Biochemist: The target is the FMN-binding protein from Parasutterella.

Target sequence: MRKSLCAAALLCFAASASAAYKDGTYVGVGNGKGGRTKVSVVVKDGKISDVKILRHSDTDAIMAGPAAELPAAMVKNNTPDVADVGGATESSHGIKQAVKDALSKAQ

Starting minibinder: PTLFEQFVEFLDEVPSLSRAEFEARKREFRRRFAAERGLSAKQPNFITVAQAFWDDDQMDAAPYREALGVVLAQ

Predicted complex (target, then binder):
């Protein structure tokens, strides 16, 4: 065996750095400003592939920013833990909670 | 219309269905998706979206239709 034991371990850590979600479509619920926020999350190849807001009880004007920005950021960064939209913190939290709930079913 | 298009039409009908009708239609679509070669692996995901719409207040099907489109494209 060559002296690659430490290097192999590092490569294994890099390969396992992201949590692997089970592929599928999941629905999750969170609490927004006006009530429940419901999302669908699609997992493809072990990663977040799509996030959609199915329903919310927040004012449409307040939800517009988070609805436009958070799904794309979550897909890009492969995590529900993305920055809130300024001025829409509670709506942002509702979406993030809902996506975390959906992903809890993808284990 | 394709099986998928028929499922989208079913989604639009959901607000007018009783629980028994929804469950019967859902069972029929499960069977049909499972039998169709290109759609069988996606069948649980289609059903998950329709069930979510049923569990909601059924006021706006548009985001659920968009979610079905993403499932189809995956």
């Amino acid at each position: 065996m060559r002296k690659s034991l430490c290097a192999a371990a590092l490569l294994c850590f890099a390969a396992s750095a992201s949590a692997a979600y089970k592929d599928g479509t999941y629905v999750g619920v969170g609490n927004g400003k006006g009530g429940r926020t419901k999302v669908s999350v699609v997992v493809k190849d072990g990663k977040i592939s799509d996030v959609k807001i199915l329903r919310h009880s927040d004012t449409d004007a307040i939800m517009a920013g988070p609805a436009a920005e958070l799904p794309a950021a979550m897909v890009k960064n492969n995590t529900p833990d993305v920055a809130d939209v300024g001025g829409a913190t509670e709506s942002s939290h509702g979406i993030k909670q809902a996506v975390k709930d959906a992903l809890s079913k993808a284990q | 219309p394709t099986l998928f298009e028929q499922f989208v039409e079913f989604l639009d009908e959901v607000p007018s269905l009783s629980r028994a009708e929804f469950e019967a239609r859902k069972r029929e679509f499960r069977r049909r998706f499972a039998a169709e070669r290109g759609l069988s692996a996606k069948q649980p995901n289609f059903i998950t979206v329709a069930q979510a719409f049923w569990d909601d207040d059924q006021m706006d099907a548009a985001p659920y239709r968009e979610a079905l489109g993403v499932v189809l494209a995956q």

Structural biologist: All the structures and binding changes we discuss are computed by a model, not measured.

Biochemist: The first variant makes Pro63→Arg and Glu66→Asp in the binder's fourth helix. Pro63 rests on target Leu54, and Glu66 on target Lys52. What happens?

Structural biologist: The pair is predicted to destabilize the complex greatly, and no reliable binding arrangement emerges. Arginine may sit poorly near the target's basic side chains, while aspartate has less reach than glutamate.

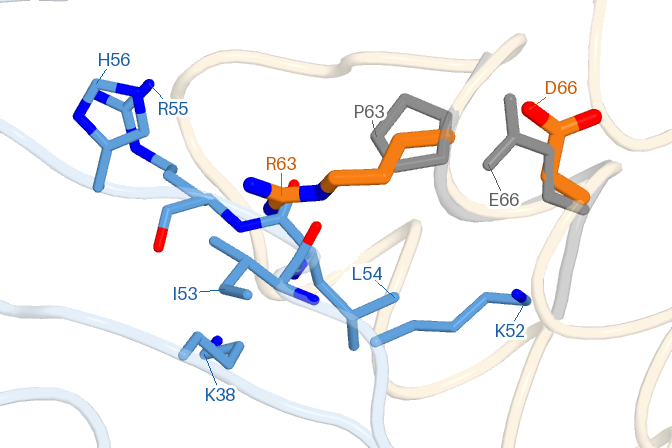
Pro63→Arg and Glu66→Asp near target Lys52, Leu54 and Arg55, with old side chains gray, new ones orange and target residues blue. Each close-up shows one of several predicted models, with close polar atoms joined by dashes; only those that persist from model to model count as bonds in the text.

Biochemist: What about Thr48→Val with Tyr64→Leu? Thr48, in the third helix, grazes target Thr25 and Val27, while Tyr64 lies against target Leu54.

Structural biologist: This ranks worse than the parent sequence, still the starting design. Its placement is uncertain, but losing either a hydroxyl or the broad aromatic ring could matter.

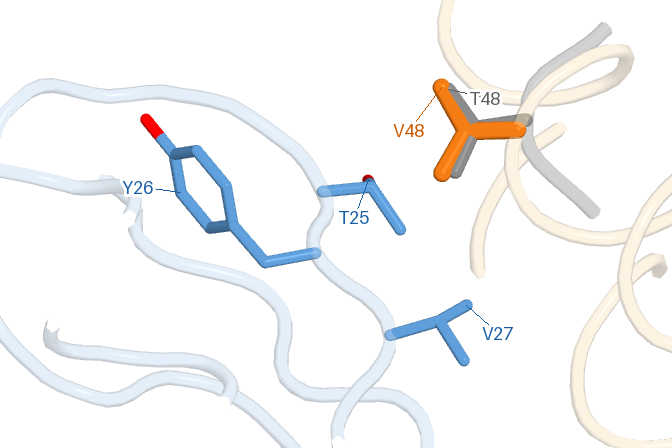
Thr48→Val beside target Thr25, Tyr26 and Val27.

Biochemist: Suppose Tyr64→Arg replaces that ring on target Leu54, and Asp55→Tyr changes a third-helix residue that just brushes target Lys38.

Structural biologist: The calculation strongly disfavors it and cannot place the binder confidently. Together the mutations make the binder more positive, which plausibly suits this lysine-rich surface poorly.

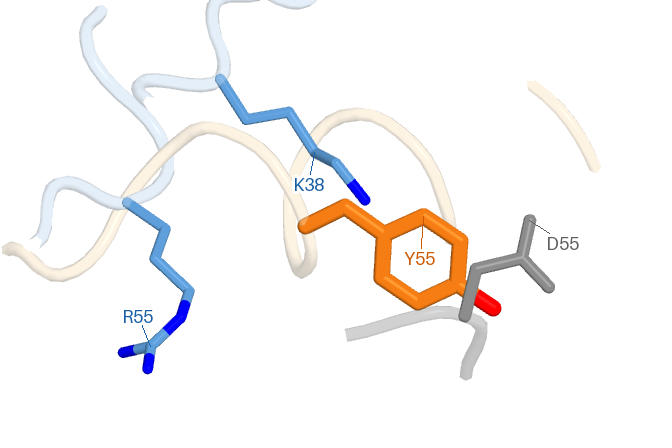
Asp55→Tyr near target Lys38 and Arg55.

Biochemist: Next come Ala67→Ser and Gln74→Glu. Ala67, in the fourth helix, lightly touches target Ser40, Lys52 and Leu54. The terminal Gln74 meets target Val42 and Lys44 and hydrogen-bonds to target Ser49.

Structural biologist: They are expected to hurt badly. With no dependable pose the cause is unclear, though serine favors helices less than alanine, and glutamate lacks glutamine's hydrogen-bond donor.

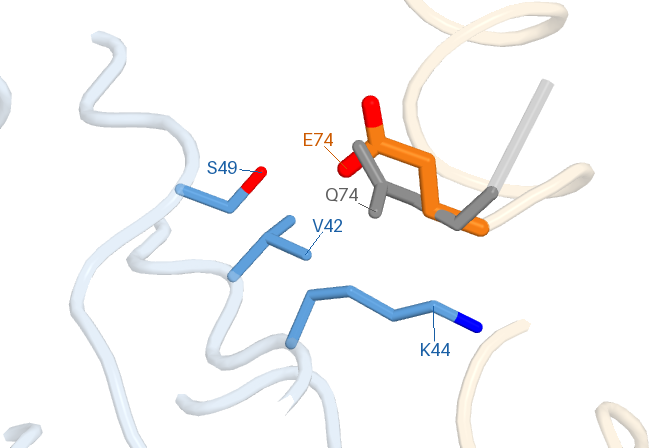
Gln74→Glu with target Val42, Lys44 and Ser49.

Biochemist: And Thr48→Asp with Ala67→Lys, at the glancing contacts with target Thr25 and Val27 and with target Ser40, Lys52 and Leu54?

Structural biologist: That variant comes out behind in the prediction, with its position unresolved. Both mutations bring charge near hydrophobic side chains, where shedding water could be costly.

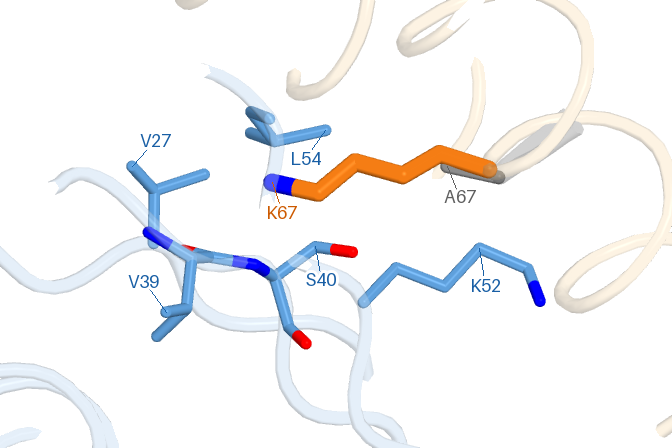
Ala67→Lys among target Val27, Ser40, Lys52 and Leu54.

Biochemist: Val49, in the third helix, only skims target Thr25. How does Val49→Ser fare with Ala67→Tyr, the latter facing target Ser40, Lys52 and Leu54?

Structural biologist: It ranks far worse, and the model finds no convincing fit. Serine gives up nonpolar surface, and tyrosine may need more room than position 67 offers.

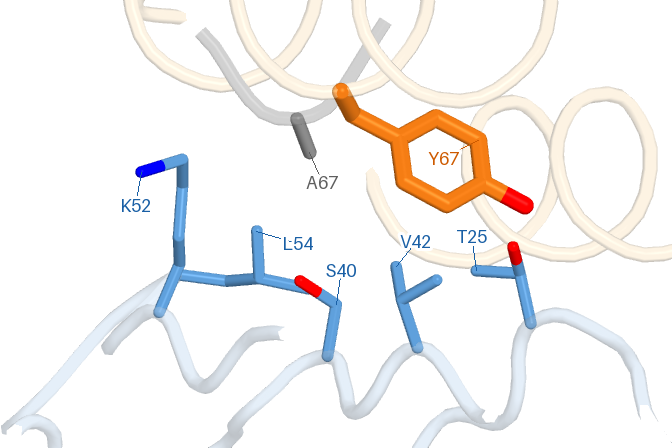
Ala67→Tyr near target Ser40, Val42, Lys52 and Leu54.

Biochemist: Ala52 sits against target Val27, and Asp55 is at the edge of target Lys38. What do Ala52→Ile and Asp55→Gln do?

Structural biologist: A large destabilization is predicted, without a trustworthy structure. Isoleucine might crowd a close approach between helix and strand, while glutamine removes a negative charge near the lysine.

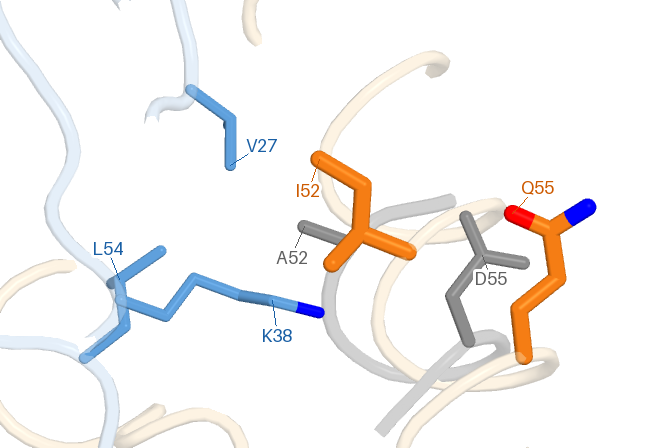
Ala52→Ile and Asp55→Gln with target Val27, Lys38 and Leu54.

Biochemist: In the binder's loop, Asp56 forms a salt bridge with target Arg55. What if Asp56→Leu accompanies Ala67→Glu, beside target Ser40, Lys52 and Leu54?

Structural biologist: The combination falls far behind in the prediction, and its docking is uncertain. Leucine cannot keep that salt bridge. Position 67 may also prefer alanine, although it never changes alone.

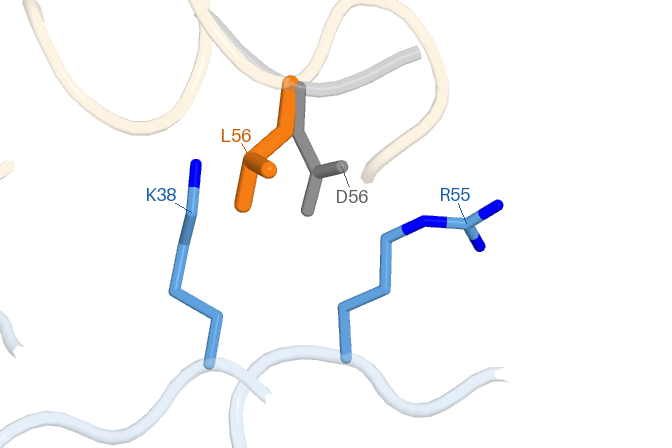
Asp56→Leu near target Lys38 and Arg55.

Biochemist: Then there are Tyr64→Phe, on target Leu54, and Gln74→Leu, where glutamine contacts target Val42, Lys44 and Ser49.

Structural biologist: These are heavily disfavored by the calculation, which settles on no clear pose. Both remove hydrogen-bonding groups, including the amide next to target Ser49, so polarity may matter at one or both sites.

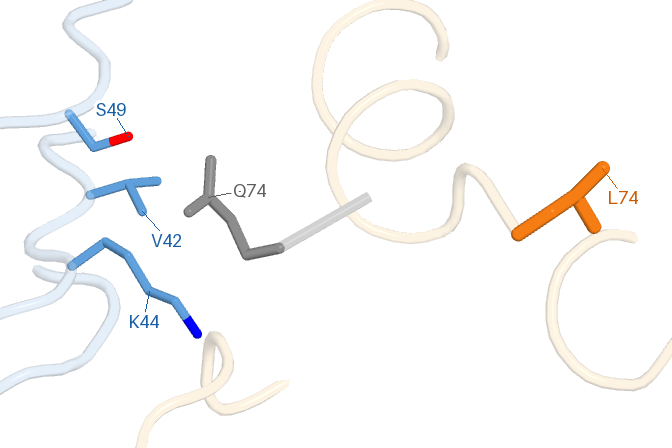
Gln74→Leu beside target Val42, Lys44 and Ser49.

Biochemist: Neither Gln51 in the third helix nor Gln58 in the loop touches the target consistently. What about Gln51→Arg and Gln58→Asp?

Structural biologist: They are predicted to stabilize the complex, and this becomes the parent sequence. Arg51 has no steady contact, but Asp58 forms a salt bridge with target Lys38. The binder shifts, bringing Thr48 onto target Tyr26, Val49 onto target Val27 and Asp60 to target Arg55. Meanwhile Asp57 leaves that arginine, Tyr64 leaves target Leu54, and Val70 leaves target Asp50. Better charge pairing is a plausible reason, though Arg51 could contribute indirectly.

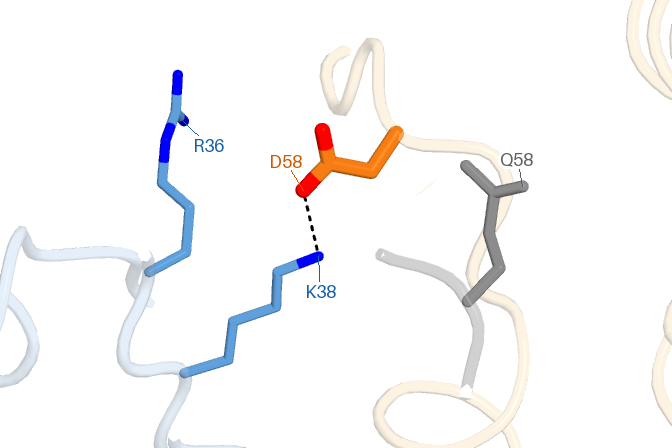
Gln58→Asp near target Arg36 and Lys38.

Biochemist: Now the loop's Asp60 bridges target Lys38 and Arg55, and Glu66 lies on target Leu54. How do Asp60→Ser and Glu66→Trp compare?

Structural biologist: They rank much worse. Trp66 rests against target Lys52, but Ser60 has no lasting contact. As the binder moves, Asp58 and Pro63 lose target Lys38, and Val49 loses target Val27. Removing two acids probably weakens the attraction to this basic patch.

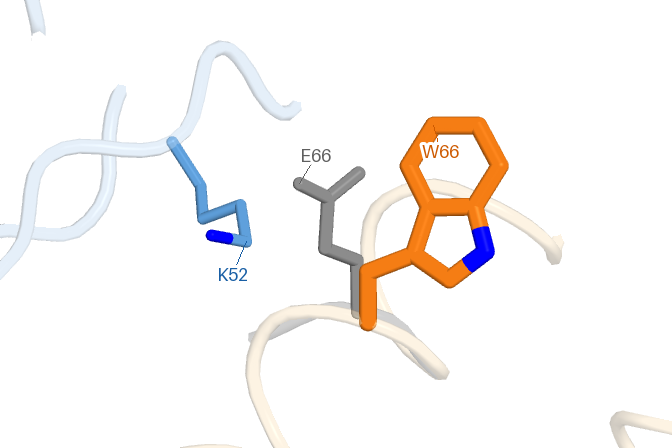
Glu66→Trp beside target Lys52.

Biochemist: Asn45, in the third helix, sits on target Gly24 and Thr25 and hydrogen-bonds to the latter's backbone. Tyr64 now contacts target Val27. What of Asn45→His with Tyr64→Trp?

Structural biologist: I expect them to hurt considerably, going by the prediction, which gives no secure placement. Both side chains grow, perhaps beyond the space available against the strand.

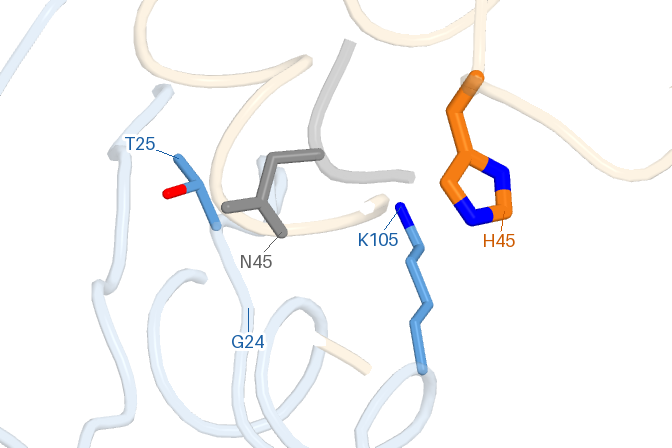
Asn45→His near target Gly24, Thr25 and Lys105.

Biochemist: Take Asn45→Asp, at that same contact with target Gly24 and Thr25, plus Asp58→Asn, at the salt bridge to target Lys38.

Structural biologist: This comes out ahead in the prediction and is the new parent sequence. Asp45 keeps asparagine's contacts and adds a hydrogen bond to target Thr25, while Asn58 merely grazes target Arg55. In the shifted pose, Thr48 moves from target Tyr26 to Thr25, Asp56 pairs with target Arg55 in place of Asp60, Tyr64 regains target Leu54, and Val49 leaves target Val27. The added hydrogen bond may help offset the lost bridge to target Lys38.

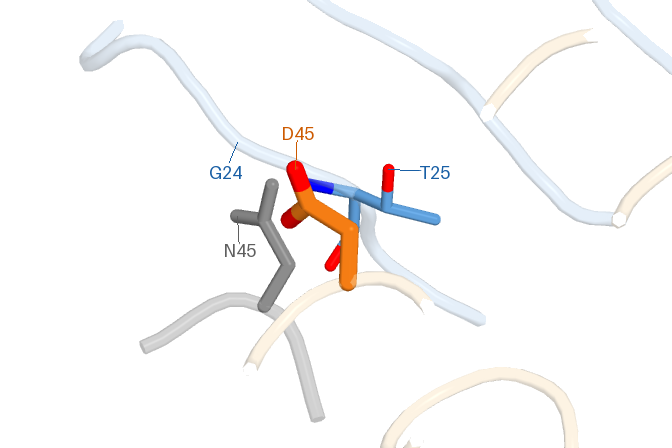
Asn45→Asp with target Gly24 and Thr25.

Biochemist: Here Ala52 contacts target Val27, its backbone hydrogen-bonding to target Lys38, which Asp55 barely reaches. Do Ala52→Val and Asp55→Glu change things?

Structural biologist: The calculation disfavors them. Val52 touches target Val27 and Leu54, but the backbone hydrogen bond disappears and Glu55 finds no steady partner. Ala67 gains target Lys52 while Thr48 loses target Thr25. As with isoleucine, a branched residue at 52 may hold the helix away, though both variants also change Asp55.

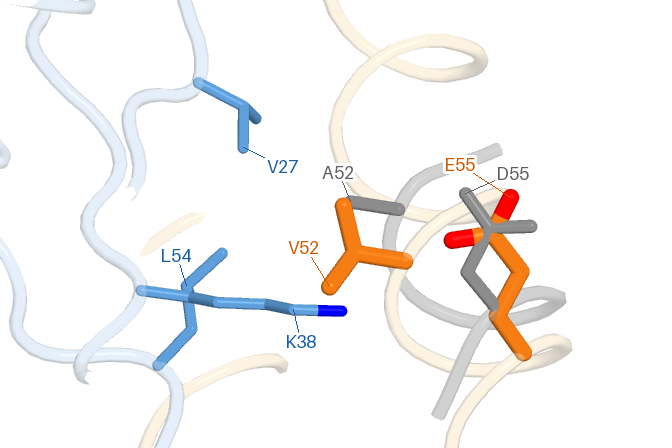
Ala52→Val and Asp55→Glu near target Val27, Lys38 and Leu54.

Biochemist: What about Glu66→Asp with Gln74→Ile? Glu66 is against target Lys52, and Gln74 only brushes target Val42, Lys44 and Ser49.

Structural biologist: That variant ranks far worse, leaving the binder's position in doubt. Shortening the acid could cost its contact with the lysine, but the faint contacts of Gln74 offer little explanation.

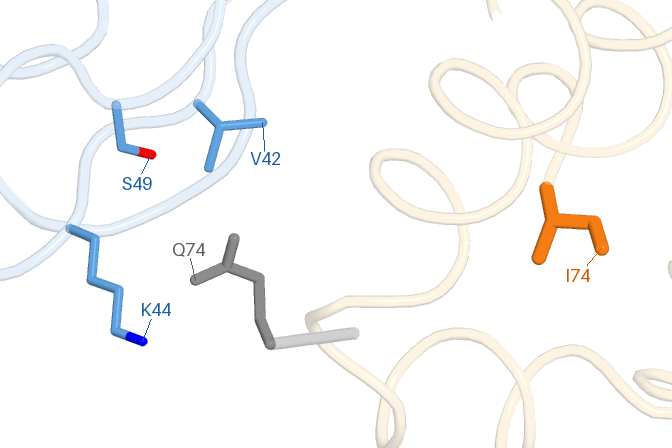
Gln74→Ile near target Val42, Lys44 and Ser49.

Biochemist: Consider Asn58→Asp and Val70→Ile. Asn58 grazes target Arg55, and Val70, in the fourth helix, touches target Asp50.

Structural biologist: They are expected to help greatly, and both carry forward in the parent sequence. Asp58 again bridges to target Lys38, and Ile70 lies against target Lys52. The binder shifts so that Asp60 also pairs with target Lys38, Thr48 returns to target Tyr26, and Val49 to target Val27. Asp45 loses target Thr25, hydrogen bonds included. Acids gathered around one lysine and a larger nonpolar group along another's hydrocarbon stem could both contribute.

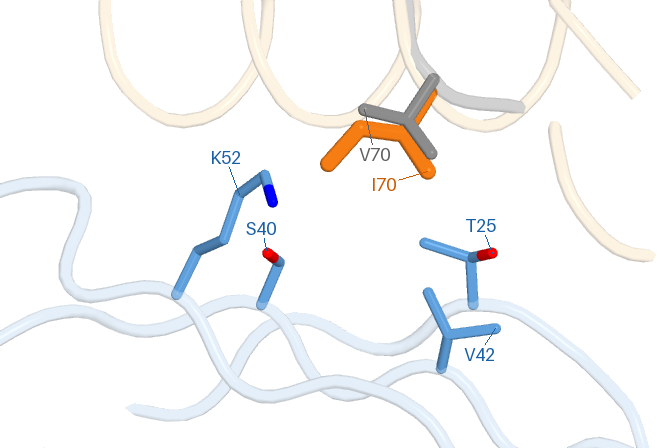
Val70→Ile among target Thr25, Ser40, Val42 and Lys52.

Biochemist: And Ala41→Glu with Asp60→Asn? Both are loop positions: Ala41 has no regular target contact, while Asp60 pairs with target Lys38 and Arg55.

Structural biologist: The prediction puts this far behind. Neither new residue holds a contact. The binder moves, Asp45 regaining target Thr25 and Ala52 meeting target Val27, but Asp58 and Pro63 lose target Lys38, and Val49 loses target Val27. This resembles the serine variant, suggesting that the charge at 60 helps hold the arrangement together.

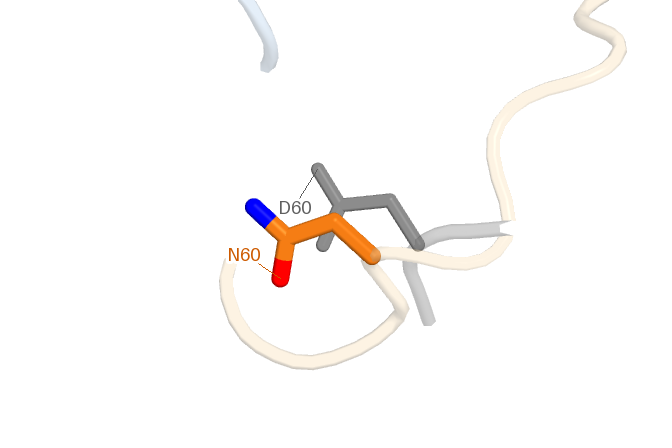
Asp60→Asn, with no target residue close enough to be drawn.

Biochemist: Which design is best overall?

Structural biologist: The one carrying Asn45→Asp, Gln51→Arg, Gln58→Asp and Val70→Ile. It ranks far better than the start, with a confidently predicted interface.

Final sequence: PTLFEQFVEFLDEVPSLSRAEFEARKREFRRRFAAERGLSAKQPDFITVARAFWDDDDMDAAPYREALGIVLAQ

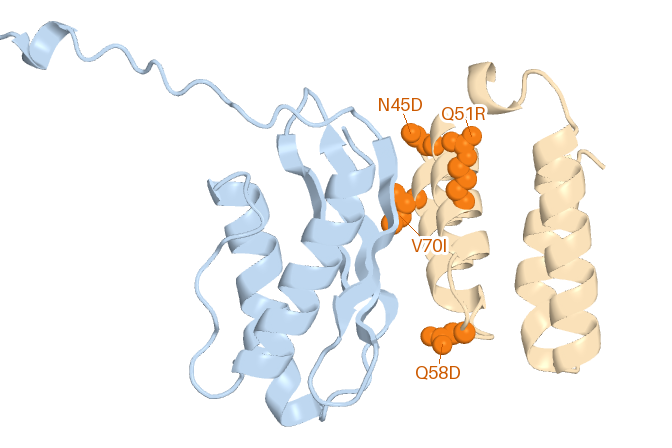
The final complex, with the target pale blue, the binder pale orange and side chains that differ from the start as orange spheres.

Biochemist: So what does this target want from a binder?

Structural biologist: The predictions favor an acidic loop facing its basic patch. Binder Asp56, Asp58 and Asp60 all pair with target Lys38, and Asp60 also reaches target Arg55.

They also favor close, largely nonpolar packing on the target's strands. From the third helix, a compact Asp45 meets target Gly24, Thr48 meets target Tyr26, and Val49 meets target Val27. From the fourth, Pro63 fits against target Lys38, Leu54 and Arg55, aromatic Tyr64 against target Val27, and the long Glu66 against target Leu54. Aliphatic Ile70 and Val71 cover target Lys52 and Thr25, respectively.

Variants that neutralize Asp56 or Asp60, enlarge Ala52 or Ala67, or replace Asp55, Pro63, Tyr64, Glu66 or Gln74 all rank worse, so those changes look best avoided. Because the mutations come in pairs, each single-position preference remains an inference.